Reading a Minibinder's Interface with YhbY

The binder covers a surface of the ribosome assembly RNA-binding protein YhbY where helices, strands and loops meet, presenting arginines, lysines and histidines alongside a small hydrophobic patch. The structures and binding changes described here are computed by a model, not observed in an experiment.

Target sequence: MSLSQAQKKAFRSIGHHLDPVVTVSENGLSEGVIAELNRALSDHELVKVKLALPERDDRTAMLEELVAASGGELVQKIGKVALLYRHNPKGNPKLSNIKRFEEHHGRR

Starting binder sequence: SREEDEEEFSEFLEFITEVVEEIKEEMREEGESSEEERKDRRKRLRAAYEAIEDMLKDYKVSEETKRKGRELLREIRILMQ

Predicted complex (target, then binder):
């Protein structure tokens, strides 16, 4: 199920508190980067990615590849960062950036 | 396109305006600003500042939208002092 507008708004607010978990550079989208992104999405559900590419068109193309490779949903793109979401019903709620913020505002 | 850029930038500025207003409200509350809360506010402000700068550089938008972006940059800079 895709996110509702209310969910996207809430996730954007949570996301603004997050540090990037993955940085993608001109070296491209390696198998290691994809694996790290998938692990982060499985653990945290809502993750921030840094697109360290100078050209806007390159960032857009890379983001499309990241969404396709991860199966995540794009919540927000701001400049050189993007916020991705992927629900994990079998995940540990203590690792979820959604569940953690719902229980304890401001926790890491 | 310029129309897409204008809409995207405008939506972004609305979001950042809300974030800035939330931060202002947090700063007016007494007795609850921990070191972690202050660090989090600075992180959010820095992220907003950098994003606006990146979009002003990359997006083709009206002068009114650019002025709104620059106004937010000035406001954010004051809050980060």
């Amino acid at each position: 199920m895709s996110l509702s507008q209310a969910q996207k708004k809430a996730f954007r607010s949570i996301g603004h508190h997050l540090d990037p978990v993955v940085t993608v550079s001109e070296n491209g989208l390696s198998e290691g980067v994809i694996a790290e992104l998938n692990r982060a999405l499985s653990d945290h559900e809502l993750v921030k990615v840094k697109l360290a590419l100078p050209e806007r068109d390159d960032r857009t193309a890379m983001l499309e590849e990241l969404v396709a490779a991860s199966g995540g949903e794009l919540v927000q793109k701001i400049g050189k960062v993007a916020l991705l979401y992927r629900h994990n019903p079998k995940g540990n709620p203590k690792l979820s950036n959604i569940k953690r913020f719902e229980e304890h505002h401001g926790r890491r | 396109s310029r129309e897409e850029d204008e809409e995207e930038f405008s939506e972004f500025l609305e979001f950042i305006t809300e974030v800035v207003e939330e931060i202002k409200e947090e700063m007016r509350e007494e007795g609850e600003s921990s070191e972690e809360e202050r660090k989090d506010r600075r992180k959010r402000l820095r992220a907003a500042y950098e994003a606006i700068e990146d979009m002003l550089k990359d997006y083709k938008v009206s002068e009114e939208t650019k002025r709104k972006g620059r106004e937010l940059l000035r406001e954010i800079r004051i809050l980060m002092q």

The 81-residue binder faces the target with its first two helices and the loop after them. Each mutant is made from, and compared with, the best design so far, initially the starting binder.

Q: What happens with V19S/D40N/A47L?

A: Predicted affinity is far lower. In the starting binder, Val19 (helix 1) rests against target His16, Asp40 (helix 2) hydrogen-bonds to target His17, and Ala47 (helix 2) grazes His16. The mutant has no reliable modelled pose. Losing a nonpolar contact or Asp40's charge could matter, but the changes cannot be separated.

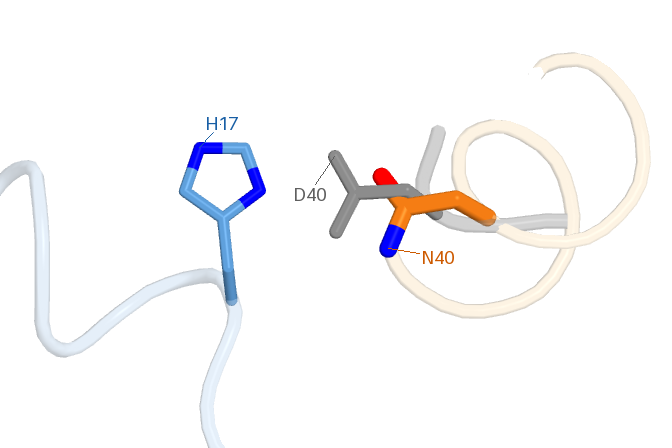
D40N beside target His17, with the old side chain gray, the new one orange and target residues blue. Only one of the repeated predictions is pictured each time, with dashes for its possible hydrogen bonds; a bond that most other predictions lack is treated as absent in the text.

Q: How does F15V/K43N compare?

A: It is predicted to bind more weakly. Phe15 in helix 1 spans target Arg12, His16, Gln76 and Ile78, whereas the smaller valine reaches only Ile78. Lys43 in helix 2 forms a salt bridge with target Asp19 and a hydrogen bond to the His17 backbone; short, neutral asparagine keeps neither. Binder Ala51 also leaves Ile78. Both changes probably sacrifice useful reach.

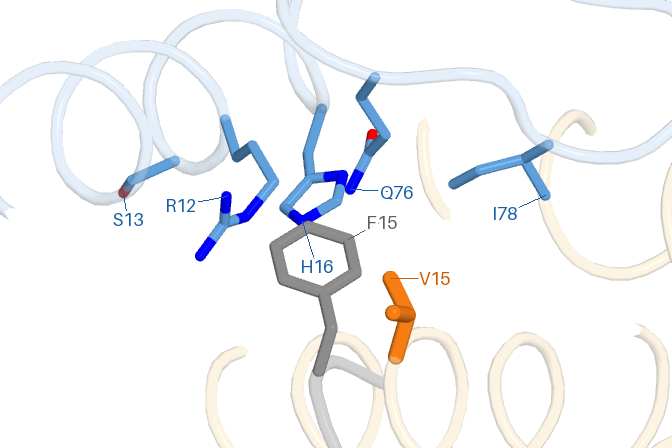
F15V with target Arg12, His16, Gln76 and Ile78.

Q: What does A47L/Y59F do?

A: This pair is expected to reduce affinity. Binder Leu47 only brushes target His16, Leu18 and Lys48, while Phe59 in the loop lies against target Arg56 as tyrosine did. Elsewhere, binder Phe15 loses target Ile78 and binder Asp54 loses target Lys80, suggesting a small shift in fit.

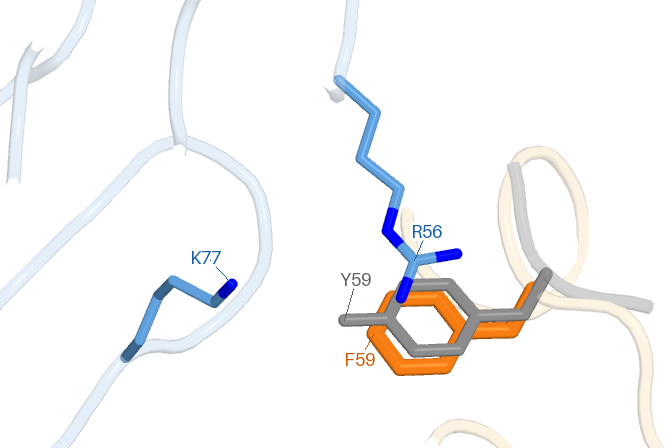
Y59F with target Arg56 and Lys77.

Q: And I16L/A47Y?

A: Predicted affinity is higher, making this the best design so far. In helix 1, Ile16 only grazed target His16, but leucine settles against Ile78. In helix 2, Tyr47 reaches far enough to hydrogen-bond to target Asp19, which alanine cannot do. Binder Phe12, Asp54 and Met55 gain contacts with target Lys77, Gly79 and Ile78, respectively. Either change, or both, may be responsible.

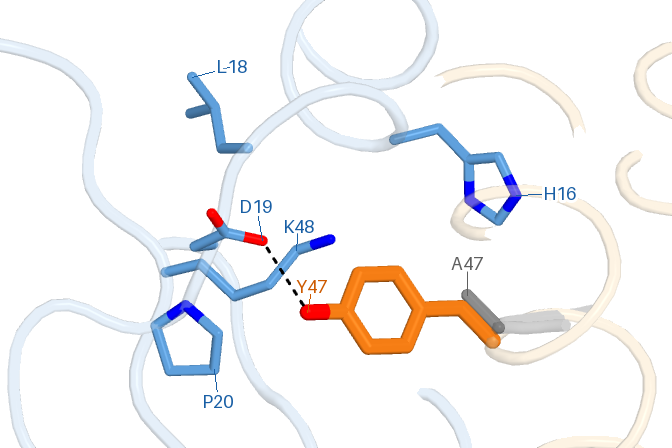
A47Y with target His16, Leu18, Asp19 and Lys48.

Q: What is the effect of D5Q/D40E?

A: The mutant underperforms in silico. Asp5 in helix 1 forms a salt bridge with target Arg56, which neutral glutamine scarcely contacts. Binder Glu40 keeps the hydrogen bond to target His17 but loses aspartate's close packing. Charge may matter at the first site and length at the second.

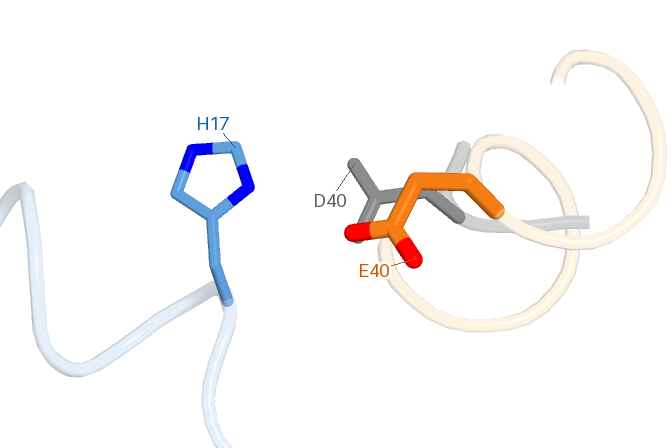
D40E beside target His17.

Q: How does E18G/D40H/D54W fare?

A: It is predicted to bind much more weakly, and its placement is uncertain. Binder Glu18 only skimmed target Lys9, though glycine can destabilize a helix. Helix 2 trades two small acids for rings: Asp40 at target His17, and Asp54 at target Gly79 and Lys80. Bulk and lost negative charge may both suit this basic surface poorly.

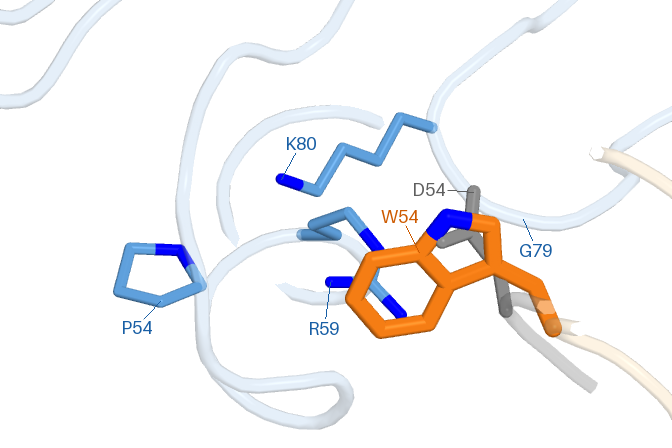
D54W with target Arg59, Gly79 and Lys80.

Q: What follows from V19N/A48H?

A: Predicted affinity falls sharply. Binder Val19 and Ala48 flank target His16 from helices 1 and 2, the valine closely and the alanine lightly. No dependable pose emerges, so polar mismatch at 19 and crowding at 48 are only possibilities.

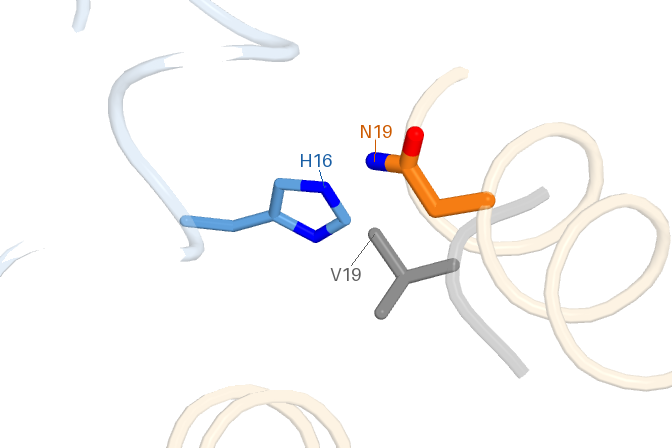
V19N beside target His16.

Q: What about V19L/D40Y/Y47F?

A: These changes are expected to reduce affinity greatly, and no convincing complex forms. Binder position 19, against target His16, stays hydrophobic. However, phenylalanine lacks the hydroxyl with which binder Tyr47 bonds to target Asp19, and a bulky tyrosine replaces binder Asp40 at target His17. Either polar loss could contribute.

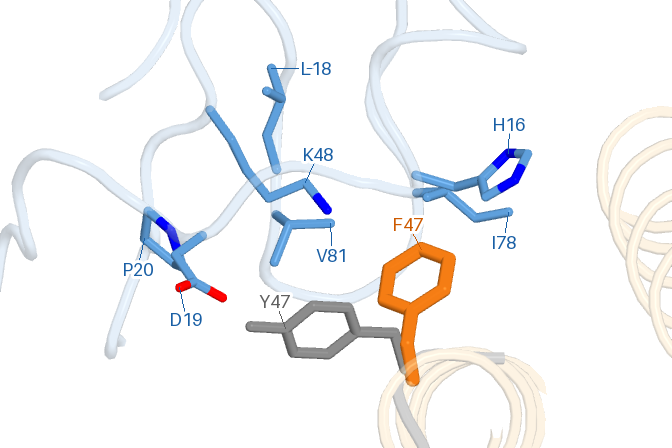
Y47F with target His16, Asp19, Ile78 and Val81.

Q: How does E7R/V19L/K60P perform?

A: It is predicted to bind more tightly and becomes the best design so far. Binder position 7 in helix 1 makes no lasting target contact before or after, and Pro60 in the loop just grazes target Arg56, where lysine had no stable contact. Binder Leu19 lies against target His16 as valine did, so leucine is tolerated here.

Binder Tyr47 now packs against target His16 and Val81, which may help. Meanwhile, binder Phe12 loses target Lys77, Leu16 loses Ile78, and Arg44 loses its backbone hydrogen bond to His16. The contacts do not clearly explain the net gain.

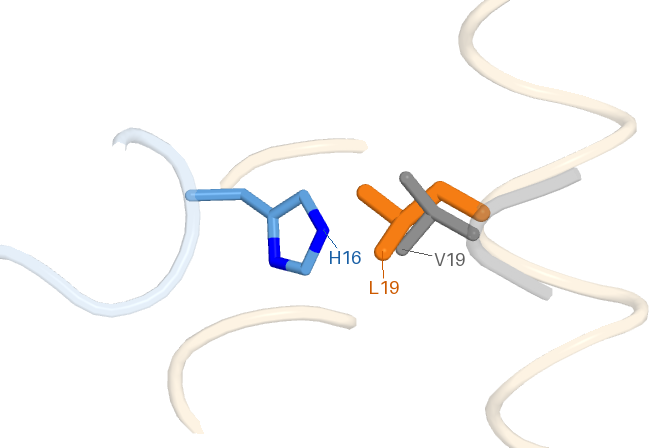
V19L beside target His16.

Q: What does D5T/R44M do?

A: It underperforms badly in silico, with no trustworthy pose. Threonine cannot reproduce binder Asp5's salt bridge to target Arg56. Arg44 in helix 2 lies along target His16 and His17, and methionine offers length without arginine's flat, charged tip. Either loss might unsettle the interface.

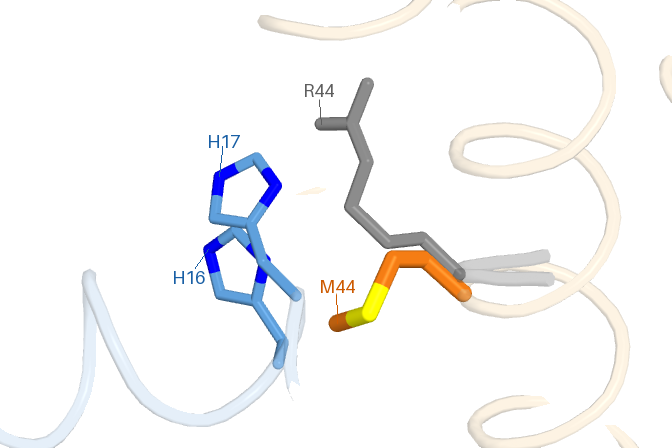
R44M laid onto the earlier design's pose, with target His16 and His17.

Q: What happens with F15H/M55K?

A: Predicted affinity is much lower. Binder His15 keeps target Arg12 but gives up phenylalanine's contacts with Gln76 and Ile78. In helix 2, Met55 covered target Ile78, whereas lysine puts a positive charge near target Lys77. Binder Tyr47 also loses His16, and Asp54 loses Gly79 and Lys80.

There are gains, with binder Leu16, Glu18 and Glu22 meeting target Ile78, Arg12 and Ser13, respectively. They apparently cannot offset the lost packing and likely repulsion.

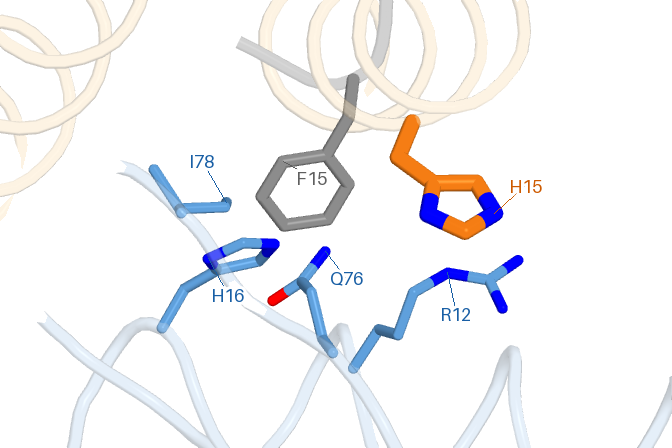
F15H with target Arg12, His16, Gln76 and Ile78.

Q: And F15M/K43R/R44T?

A: The mutant is predicted to bind far more weakly and cannot be placed with confidence. Methionine lacks the broad ring that binder Phe15 lays across target Arg12, Gln76 and Ile78. Arginine preserves binder Lys43's charge but may alter its fit at target His17 and Asp19. Threonine is much shorter than binder Arg44, which spans both target histidines. No single cause is isolated.

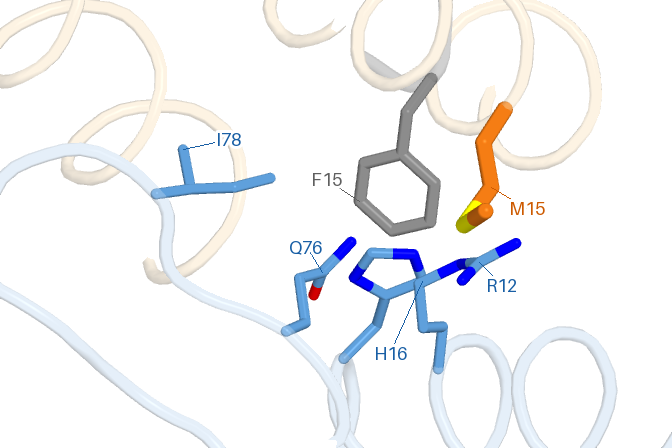
F15M with target Arg12, His16, Gln76 and Ile78.

Q: What is the effect of D5R/D54K?

A: The pair is expected to reduce affinity severely. Binder Asp5 pairs with target Arg56, and binder Asp54 sits against target Gly79 and Lys80. Both acids become positive beside positive partners, so repulsion is a plausible reason, though no reliable pose is available to show it.

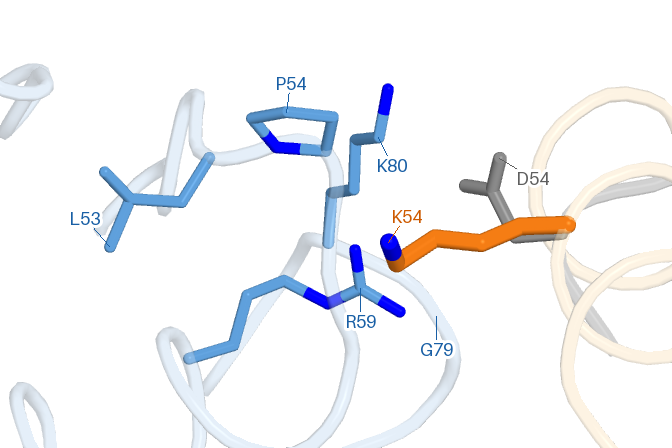
D54K laid onto the earlier design's pose, with target Arg59, Gly79 and Lys80.

Q: How does F15L/L19E/M55V compare?

A: Predicted affinity drops steeply, leaving the pose unresolved. Binder Phe15 and Met55 both contact target Ile78, and both shrink. Binder Leu19, against target His16, becomes charged. Together these changes probably strip away much of the nonpolar contact.

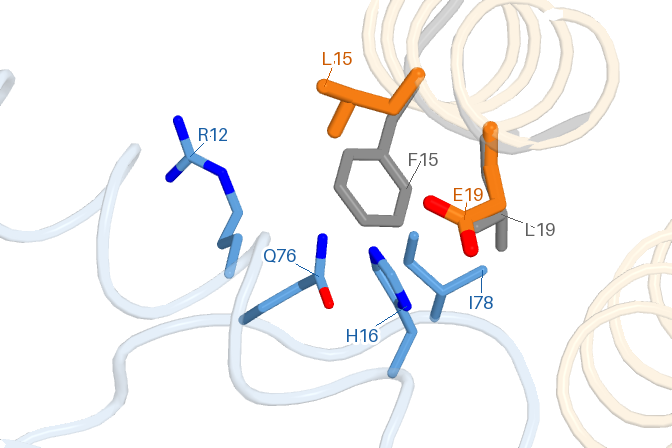
F15L and L19E laid onto the earlier design's pose, with target Arg12, His16, Gln76 and Ile78.

Q: What about D5E/E22Y?

A: It underperforms by a wide margin in silico, without a credible pose. Glutamate lengthens binder Asp5 while retaining the charge that pairs with target Arg56. Glu22, also in helix 1, only skimmed target His16 before becoming a bulky tyrosine. The earlier contacts do not explain so large a loss.

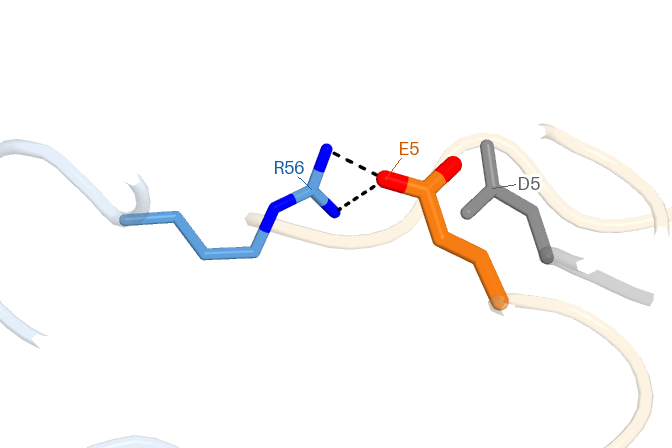
D5E beside target Arg56.

Q: What does F12H do?

A: It is expected to enhance affinity greatly, and it becomes the best design so far. His12 in helix 1 rests on target Ile78 just as phenylalanine did, while binder Asp54 gains a salt bridge with target Lys80. This lone change earns the credit. A smaller, more polar ring may let the binder settle better beside this charged region, but that mechanism is an inference.

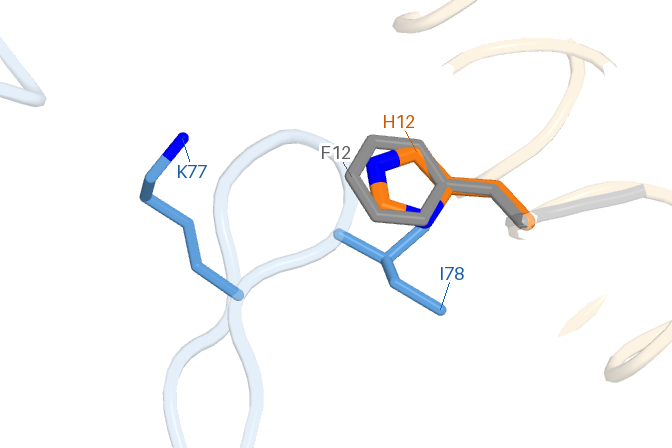
F12H with target Lys77 and Ile78.

Q: How does R44P/Y59H fare?

A: Predicted affinity is lower. Binder Pro44 keeps target His17 but loses arginine's contact with His16. Binder His59 hydrogen-bonds to target Arg56 where tyrosine packed, and binder Tyr47 regains its bond to target Asp19. However, binder Asp40 and Lys43 lose their hydrogen bonds to His17, and Phe15 loses target Gln76. Proline may distort helix 2, though its effect is not isolated.

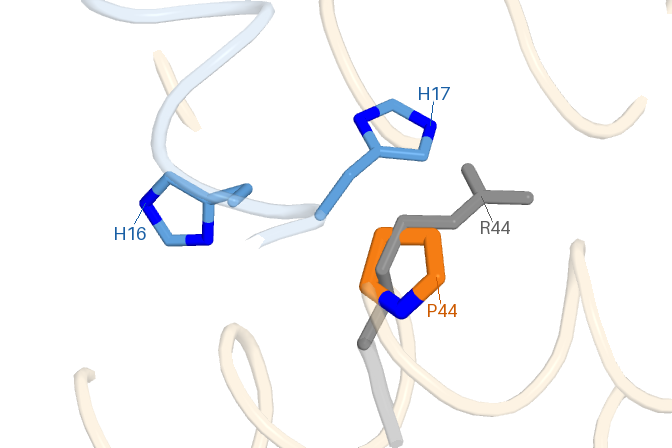
R44P with target His16 and His17.

The best design overall carries E7R/F12H/I16L/V19L/A47Y/K60P. It is predicted to bind far more tightly than the starting binder, with a confidently modelled interface.

Final binder sequence: SREEDEREFSEHLEFLTELVEEIKEEMREEGESSEEERKDRRKRLRYAYEAIEDMLKDYPVSEETKRKGRELLREIRILMQ

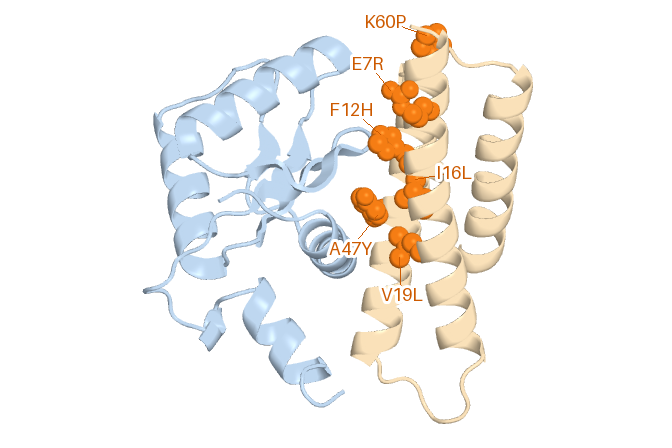
The final complex, with the target pale blue, the binder pale orange and side chains that differ from the start as orange spheres.

The predictions favor a binder that covers target Ile78 with a broad aromatic ring at binder position 15, methionine at 55 and histidine rather than phenylalanine at 12. Around target His16 and His17, they favor a hydrophobic leucine at binder position 19, a short acid at 40, a long arginine at 44 and tyrosine at 47, which also reaches target Val81. Binder Lys43 supplies a positive partner for target Asp19.

The remaining basic surface favors acids: binder Asp5 and Glu8 for target Arg56, Asp58 for Arg59, and Asp54 for Lys80, with binder Tyr59 lying against Arg56. The predictions argue against positive charges at binder positions 5, 54 and 55, smaller side chains at 15, polar ones at 19, bulk at 40 and proline at 44. These cautions come from mutants with several changes, so they are less certain than the preference for histidine at 12.